# Redesigning a helical minibinder against a DUF6894 domain

Let's start with the two molecules. The target is a DUF6894 domain-containing protein from Alphaproteobacteria, and the sequence shown may be one domain of it. The binder is a minibinder of 73 residues.

Target sequence: MPRFFFNVHDGSEHPDAEGTELPDIAAARAYAVRYFGDLLRGDPCAFWNGEEWKMEVTDEAGLLLFSLHFHGVDSPALAPHGPTILI

Starting binder sequence: SARKARALIEYTRRRDRLLARMRRIEELLRELAGSDLSSQHREVISHRLVRRRQRLRARLRRARRRFRRIMAQ

Everything here, structures and outcomes alike, is computed; no experiment stands behind it.

The starting design meets the target through two helices and the loop between them. On the first helix, the binder's Glu31 makes a salt bridge with the target's Arg41, and binder Leu28 packs on that same arginine. Binder Arg24 also sits near it, like charge facing like.

In the loop, binder Asp36 pairs with target Arg34, binder Leu37 packs on target Tyr31 and Tyr35, and the backbone of binder Ser38 hydrogen-bonds to target Tyr31.

The second helix does the rest. Binder Gln40 and His41 work around target Asp16, with His41 also reaching Phe6, Tyr31 and Tyr35. Binder Ile45 packs on target Tyr35, Asp38 and Leu39. Binder Arg48 makes a salt bridge with target Asp10, and binder Leu49 and Arg52 both meet target Gly42.

Each candidate below is compared with the parent, meaning the best design so far.

## Leucine 28 to isoleucine, leucine 37 to glycine

If this binder is edited by leucine 28 to isoleucine and leucine 37 to glycine, it is predicted to bind the target much less strongly. In the parent, binder Leu28 packs on target Arg41, and Leu37 on target Tyr31 and Tyr35. In the candidate, the model finds no dependable placement, so there are no new contacts to read. A likely factor is that glycine has no side chain to offer the two tyrosines, though the mutations are not separated. The parent stays.

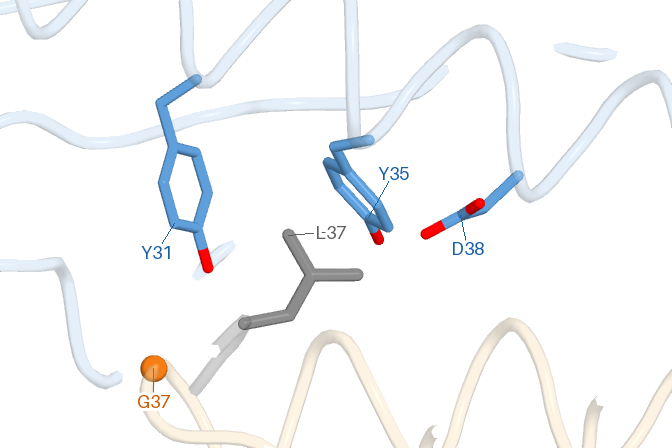
Close-up of leucine 37 to glycine, with the old side chain in gray, the new one in orange and target residues Tyr31, Tyr35 and Asp38 in blue. In every panel, a dashed line is a polar contact in that particular model; the text goes by what most predictions agree on, which may be fewer bonds.

## Arginine 48 to asparagine, leucine 49 to phenylalanine

It is through arginine 48 to asparagine and leucine 49 to phenylalanine that the binder is modified, and its predicted affinity for the target falls sharply. Binder Arg48 starts with a salt bridge to target Asp10, a hydrogen bond to target His14 and packing on target Leu39. Its neighbor Leu49 packs on target Gly42. No trustworthy arrangement survives the change. Asparagine is neutral, so it cannot replace the charge pairing with Asp10, which may be part of the trouble. We keep the parent.

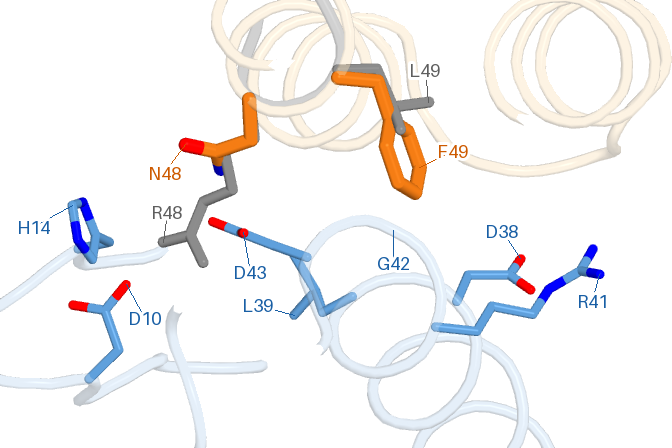
Arginine 48 to asparagine and leucine 49 to phenylalanine, laid onto the earlier design's pose near target Asp10, His14, Leu39 and Gly42.

## Glutamine 40 to glutamate, arginine 52 to tyrosine

With glutamine 40 to glutamate and arginine 52 to tyrosine in place, the binder appears, by prediction, to underperform the parent by a wide margin. Binder Gln40 hydrogen-bonds to target Asp16 and to the backbone of target Glu18, while binder Arg52 hydrogen-bonds to the backbone of target Gly42. The modelled complex loses its definition here too. Glutamate brings a negative charge to a spot beside Asp16 and Glu18, both acidic, so repulsion is a reasonable suspicion. The parent is unchanged.

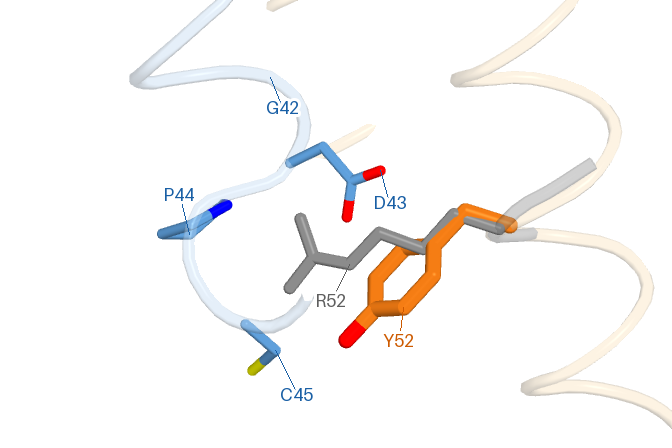
Arginine 52 to tyrosine, laid onto the earlier design's pose near target Gly42, Asp43, Pro44 and Cys45.

## Leucine 28 to glutamate, glutamate 31 to isoleucine, leucine 37 to alanine, isoleucine 45 to leucine

Introduced into the binder, leucine 28 to glutamate, glutamate 31 to isoleucine, leucine 37 to alanine and isoleucine 45 to leucine give a predicted affinity that is badly compromised. Four parent contacts are at stake: Leu28 packing on target Arg41, Glu31 in a salt bridge with that arginine, Leu37 on the target tyrosines 31 and 35, and Ile45 on target Tyr35, Asp38 and Leu39. The candidate cannot be placed reliably. Isoleucine 31 has no charge to pair with Arg41, which may contribute, but four mutations at once leave the blame shared. This one is set aside.

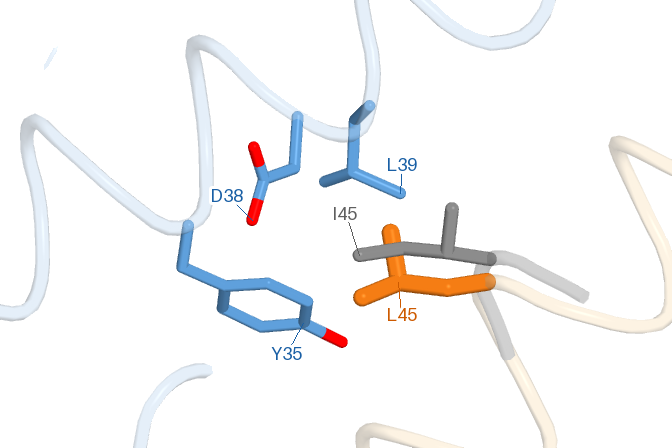
Close-up of isoleucine 45 to leucine, with target residues Tyr35, Asp38 and Leu39.

## Histidine 41 to lysine, arginine 48 to valine

A comment on histidine 41 to lysine and arginine 48 to valine: together they are predicted to hurt binding badly. Binder His41 is a busy residue in the parent, packing on target Phe6, Asp16, Tyr31 and Tyr35 and hydrogen-bonding to Asp16 and Tyr31. Binder Arg48 holds target Asp10. After the change, the model cannot settle on an interface. Lysine lacks histidine's aromatic ring, which may matter among so many aromatic neighbors. The parent carries on.

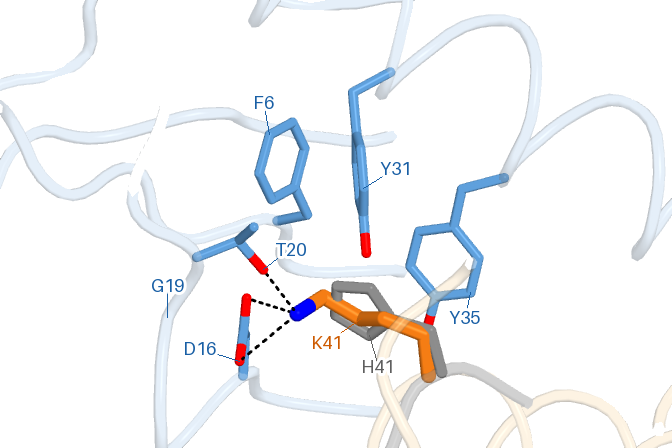
Close-up of histidine 41 to lysine, with target residues including Phe6, Asp16, Tyr31 and Tyr35.

## Leucine 28 to isoleucine, leucine 37 to phenylalanine

If this binder is edited by leucine 28 to isoleucine and leucine 37 to phenylalanine, it is predicted to bind the target less strongly. This time the interface can be read. Isoleucine 28 still packs on target Arg41, and phenylalanine 37 keeps both tyrosines and adds target Arg34. Elsewhere, binder Val44 gains target Leu39 and binder Arg55 gains a salt bridge with target Asp43, while binder Arg52 loses its hydrogen bond to the backbone of Gly42. On balance these contacts do not explain the decline. The parent remains.

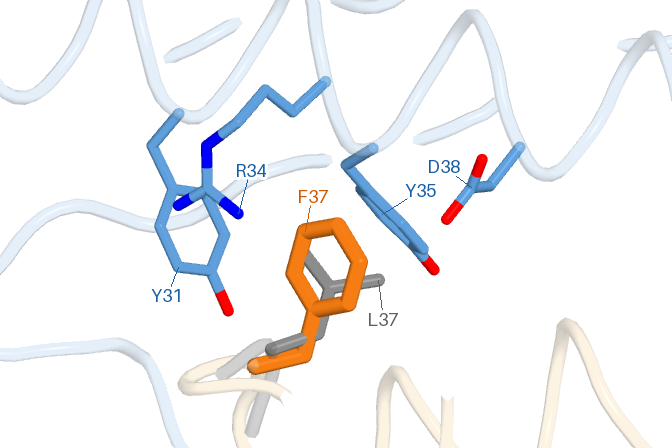
Close-up of leucine 37 to phenylalanine, with target residues Tyr31, Arg34, Tyr35 and Asp38.

## Leucine 28 to histidine, arginine 52 to asparagine

It is through leucine 28 to histidine and arginine 52 to asparagine that the binder is modified, and its predicted affinity for the target rises. Binder residue 28 previously only packed on target Arg41. As histidine it packs on target Asp38 and Arg41 and hydrogen-bonds to both. Asparagine 52 keeps the hydrogen bond to the backbone of target Gly42 and adds packing on target Asp43. Two small contacts go: Gln40 to the backbone of Glu18, and His41 packing on Asp16. A polar ring suits this charged patch better than leucine, we may infer, although the pair is not split. Both mutations carry forward in a new parent.

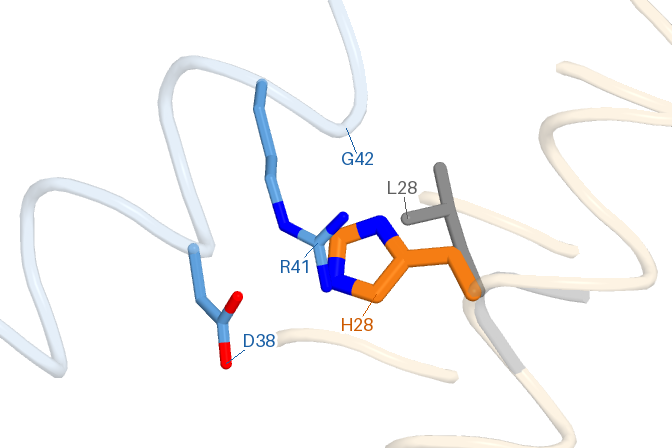
Close-up of leucine 28 to histidine, with target residues Asp38, Arg41 and Gly42.

## Histidine 28 to asparagine, histidine 41 to leucine

With histidine 28 to asparagine and histidine 41 to leucine in place, the binder appears, by prediction, to underperform the parent by a wide margin. The parent's His28 bonds to target Asp38 and Arg41; its His41 packs on target Phe6, Tyr31 and Tyr35 and hydrogen-bonds to Asp16 and Tyr31. None of this can be traced in the candidate, whose modelled position is unreliable. Leucine cannot make side-chain hydrogen bonds, so losing those at 41 is a plausible cost. The parent holds its place.

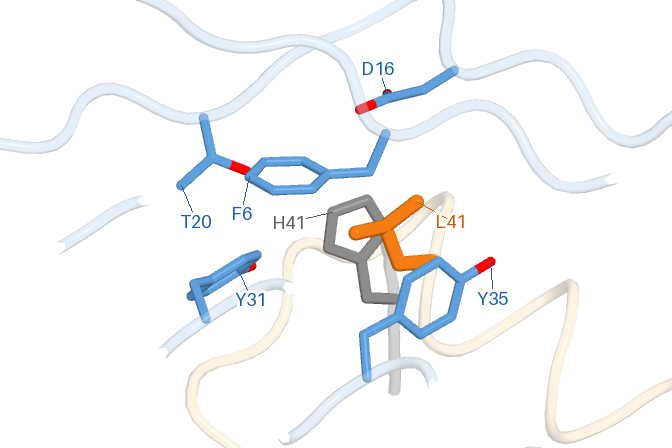
Close-up of histidine 41 to leucine, with target residues including Phe6, Asp16, Tyr31 and Tyr35.

## Aspartate 36 to glycine, glutamine 40 to histidine

Introduced into the binder, aspartate 36 to glycine and glutamine 40 to histidine give a predicted affinity that is roughly conserved. That is curious, because contacts disappear. Binder Asp36 gives up its salt bridge with target Arg34, and glycine there only grazes target Tyr31. Histidine 40 still packs on target Glu18 but no longer hydrogen-bonds to Asp16. The contacts do not tell us what makes up the difference. With no gain to show, the candidate is dropped and the parent kept.

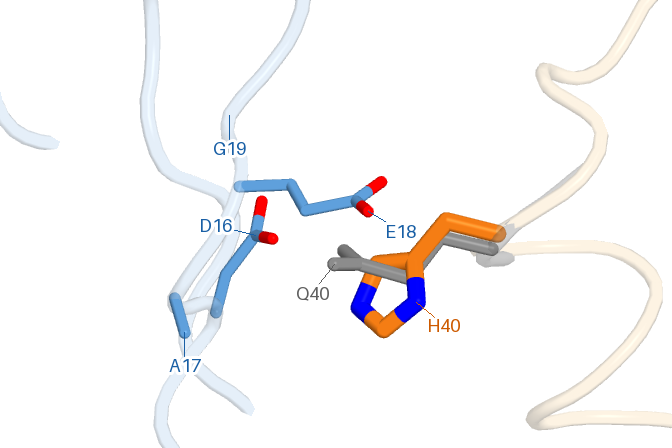
Close-up of glutamine 40 to histidine, with target residues Asp16, Ala17, Glu18 and Gly19.

## Leucine 37 to phenylalanine, arginine 48 to lysine

A comment on leucine 37 to phenylalanine and arginine 48 to lysine: as a pair, they are predicted to make little difference to binding. Phenylalanine 37 packs on target Tyr31, Arg34, Tyr35 and Asp38. Lysine 48 gives up the hydrogen bond to target His14 but keeps the salt bridge with target Asp10, and now packs on Leu39, Asp43 and Trp53. Binder Gln40 swaps its hydrogen bond to Asp16 for packing there, plus bonds to the backbone of target Pro15 and Ala17. Lysine keeps arginine's positive charge, which may be why the swap is tolerated. The parent does not change.

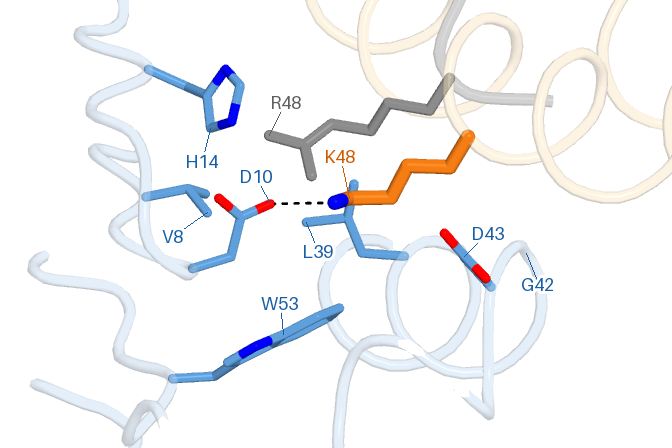
Close-up of arginine 48 to lysine, with target residues including Asp10, Leu39, Asp43 and Trp53.

## Isoleucine 45 to leucine, arginine 48 to glutamate

If this binder is edited by isoleucine 45 to leucine and arginine 48 to glutamate, it is predicted to bind the target less strongly. Leucine 45 keeps the packing on target Tyr35, Asp38 and Leu39. Glutamate 48 holds nothing steadily, where arginine had Asp10, His14 and Leu39. A negative side chain facing a negative aspartate should repel it, which probably accounts for much of the loss. We return to the parent.

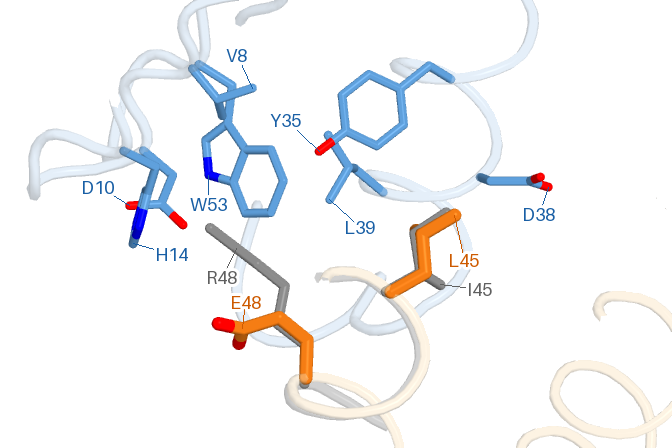
Close-up of isoleucine 45 to leucine and arginine 48 to glutamate, with target residues including Asp10, His14, Tyr35 and Leu39.

## Histidine 28 to glutamine, leucine 37 to phenylalanine

It is through histidine 28 to glutamine and leucine 37 to phenylalanine that the binder is modified, and its predicted affinity for the target falls. Glutamine 28 packs on target Arg41 but loses Asp38 and both hydrogen bonds. Phenylalanine 37 again adds target Arg34 to the two tyrosines, and binder Gln40 again trades its bond to Asp16 for the backbone of Pro15 and Ala17. The thinner contact at 28 is the likelier weakness, though the pair is not separated. The parent stands.

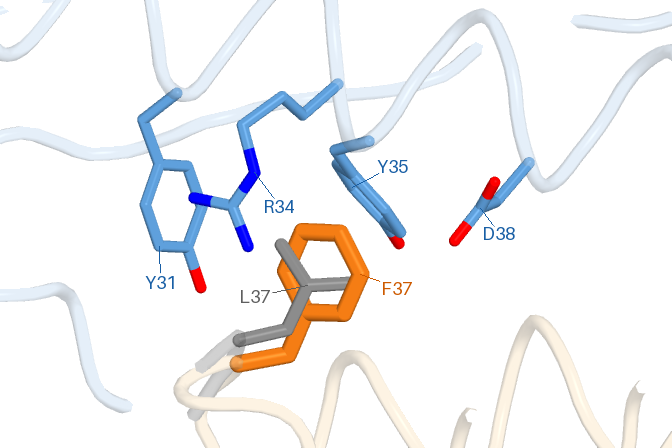
Close-up of leucine 37 to phenylalanine beside target residues Tyr31, Arg34, Tyr35 and Asp38.

## Leucine 37 to methionine, arginine 48 to valine

With leucine 37 to methionine and arginine 48 to valine in place, the binder appears, by prediction, to underperform the parent. Methionine 37 packs on target Tyr31, Arg34 and Tyr35, one more than leucine. Valine 48 keeps only target Leu39. Binder Arg51 steps in with a salt bridge to target Asp10, and binder Val44 gains His14. Valine is uncharged, and the substitute pairing from Arg51 may not fully compensate. The parent is retained.

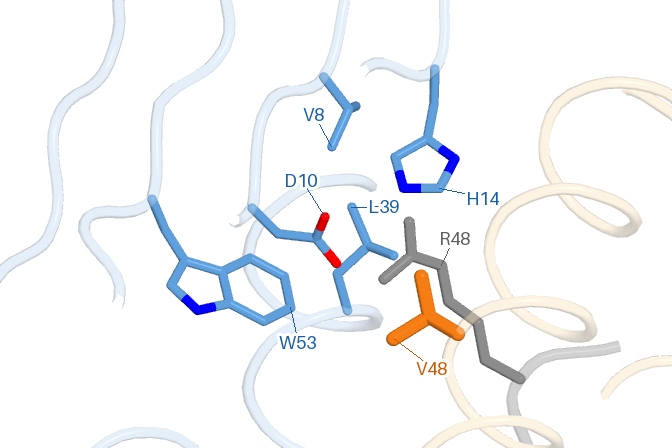
Close-up of arginine 48 to valine, with target residues Val8, Asp10, His14, Leu39 and Trp53.

## Glutamate 31 to tyrosine, serine 38 to valine, arginine 48 to lysine, leucine 49 to methionine

Introduced into the binder, glutamate 31 to tyrosine, serine 38 to valine, arginine 48 to lysine and leucine 49 to methionine give a predicted affinity that is severely compromised. The parent's Glu31 pairs with target Arg41, the backbone of Ser38 bonds to target Tyr31, Arg48 holds target Asp10, and Leu49 packs on target Gly42. The candidate offers no interface clear enough to interpret. Tyrosine lacks glutamate's negative charge for Arg41, one possible cause among four mutations. The parent continues.

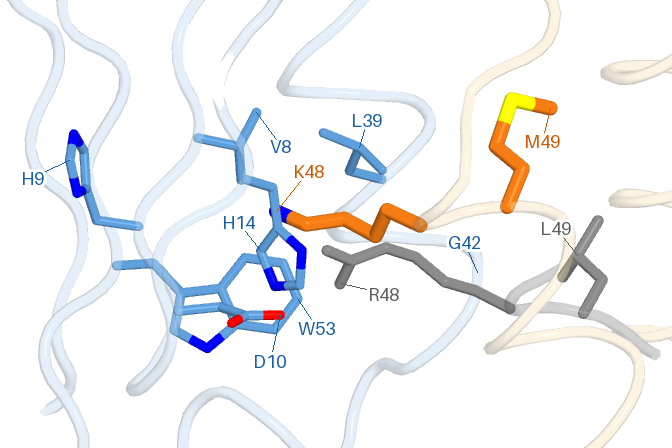
Arginine 48 to lysine and leucine 49 to methionine, laid onto the earlier design's pose near target Asp10, His14, Leu39 and Gly42.

## Isoleucine 25 to glycine, leucine 37 to phenylalanine, valine 44 to methionine, arginine 48 to lysine

A comment on isoleucine 25 to glycine, leucine 37 to phenylalanine, valine 44 to methionine and arginine 48 to lysine: the set is predicted to help binding. Binder residue 25 has no steady target contact before or after. Phenylalanine 37 packs on target Tyr31, Arg34 and Tyr35. Lysine 48 keeps its salt bridge with Asp10 and packs on Leu39, Gly42, Asp43 and Trp53. Valine 44 had only brushed the target; methionine packs on target Val8, His14, Tyr35 and Leu39.

The mutations at 37 and 48 came out level as a pair earlier, so the gain seems to need glycine 25, methionine 44 or both. Methionine's longer nonpolar side chain is the more visible candidate. All four mutations enter the new parent.

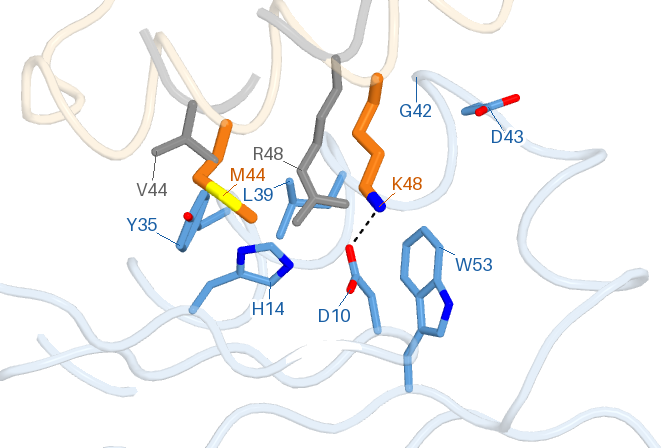
Close-up of arginine 48 to lysine and valine 44 to methionine, with target residues including Asp10, His14, Tyr35, Leu39 and Trp53.

## Phenylalanine 37 to leucine, histidine 41 to tryptophan, methionine 44 to phenylalanine, leucine 49 to isoleucine

If this binder is edited by phenylalanine 37 to leucine, histidine 41 to tryptophan, methionine 44 to phenylalanine and leucine 49 to isoleucine, it is predicted to bind the target much less strongly. Leucine 37 loses target Arg34. Tryptophan 41 picks up Val8 and His14 but loses Phe6 and Tyr31, including the hydrogen bond to that tyrosine. Phenylalanine 44 loses Tyr35, and isoleucine 49 still packs on Gly42. Tryptophan's bulk may be displacing its neighbors, but the four changes are not separated. The parent is kept.

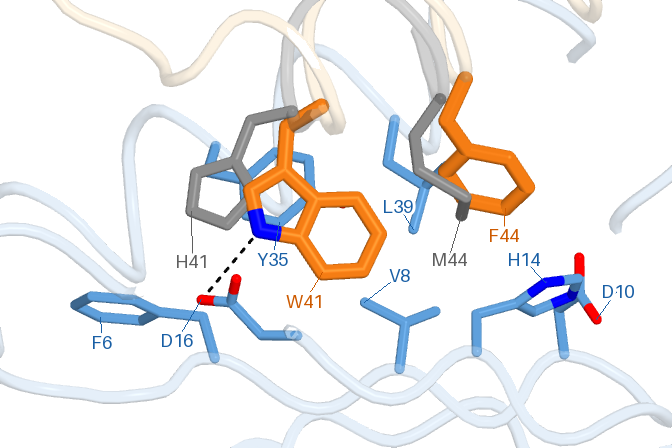
Close-up of histidine 41 to tryptophan and methionine 44 to phenylalanine, with target residues including Phe6, Val8, His14, Asp16 and Tyr35.

## Glutamine 40 to tyrosine, arginine 59 to proline

It is through glutamine 40 to tyrosine and arginine 59 to proline that the binder is modified, and its predicted affinity for the target falls. Binder Gln40 had hydrogen bonds to the backbone of target Pro15, Ala17 and Glu18; tyrosine keeps only the one to Pro15, with packing on Asp16. Residue 59 loses a faint touch on target Cys45, and binder Met44 loses Leu39. Tyrosine has no amide group like glutamine's, which may explain the missing bonds. The parent survives.

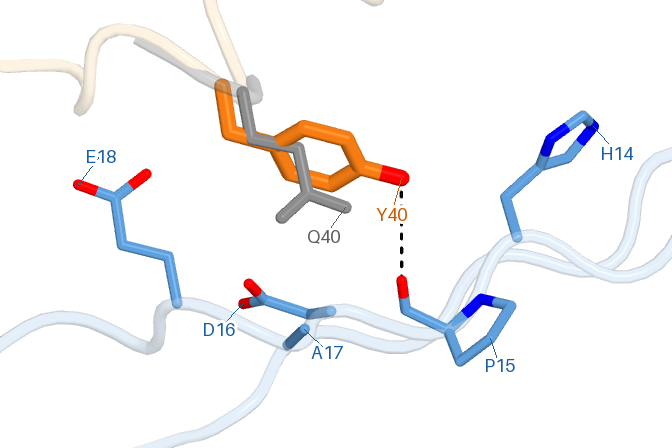
Close-up of glutamine 40 to tyrosine, with target residues His14, Pro15, Asp16, Ala17 and Glu18.

## Serine 39 to alanine, leucine 49 to isoleucine

With serine 39 to alanine and leucine 49 to isoleucine in place, the binder appears, by prediction, to outbind the parent. Yet every listed contact change is a loss. Alanine 39 drops serine's hydrogen bond to target Glu18, isoleucine 49 touches Gly42 only lightly, and binder Gln40 and His41 stop packing on Asp16. The contacts do not explain the gain. Both mutations are carried forward.

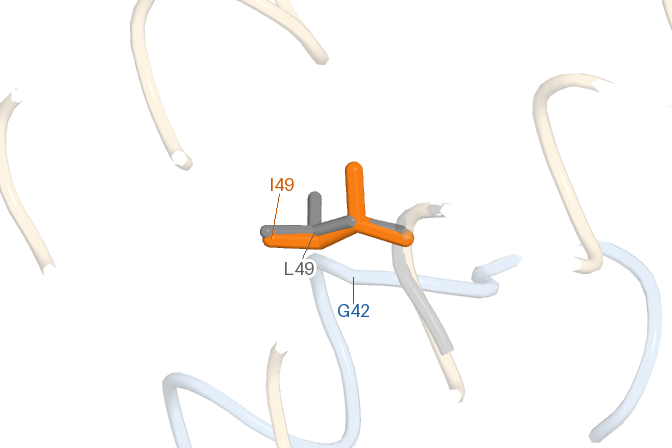
Close-up of leucine 49 to isoleucine, with target residue Gly42.

## The design we end with

That last candidate is the overall best, predicted to bind far better than the starting design. It carries glycine 25, histidine 28, phenylalanine 37, alanine 39, methionine 44, lysine 48, isoleucine 49 and asparagine 52.

Final binder sequence: SARKARALIEYTRRRDRLLARMRRGEEHLRELAGSDFSAQHREMISHKIVRNRQRLRARLRRARRRFRRIMAQ

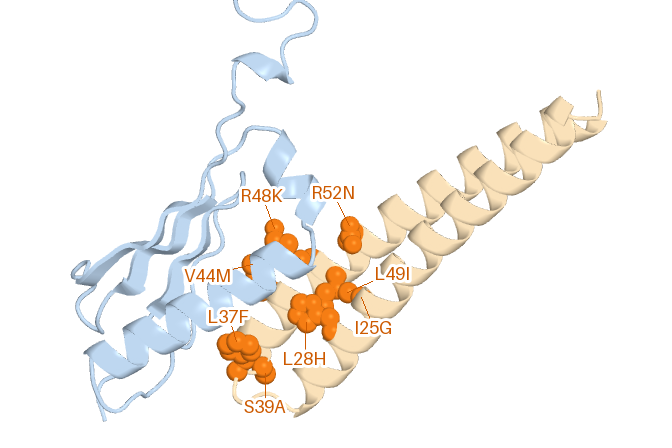
The whole final complex, with the target in pale blue, the binder in pale orange and the side chains that differ from the start as orange spheres.

## What this target wants from a binder

The predictions favor matching charge with opposite charge. Binder position 48 wants a positive side chain for target Asp10: lysine serves, while asparagine, valine and glutamate appear only in weaker predicted candidates. Position 31 wants a negative one for target Arg41. Aspartate 36 pairs with Arg34, but losing it once cost little overall.

Position 37 wants a sizeable nonpolar side chain against Tyr31 and Tyr35. Glycine and alanine occur only in candidates predicted to be far weaker; phenylalanine's record is mixed and depends on its companions. Methionine 44 and isoleucine 45 extend the nonpolar contact around Tyr35 and Leu39.

Histidine looks well suited at 28, beside Asp38 and Arg41, and at 41, between the aromatic residues and Asp16. Lysine, leucine and tryptophan at 41 all coincide with large predicted losses, always alongside other mutations. Glutamine fits position 40, where histidine is tolerated in a pair and tyrosine is not; asparagine works at 52.

So avoid negative charge facing Asp10, too little side chain at 37, and replacing histidine 41. Most of these mutations traveled in company, so treat each lesson as a lead to test alone.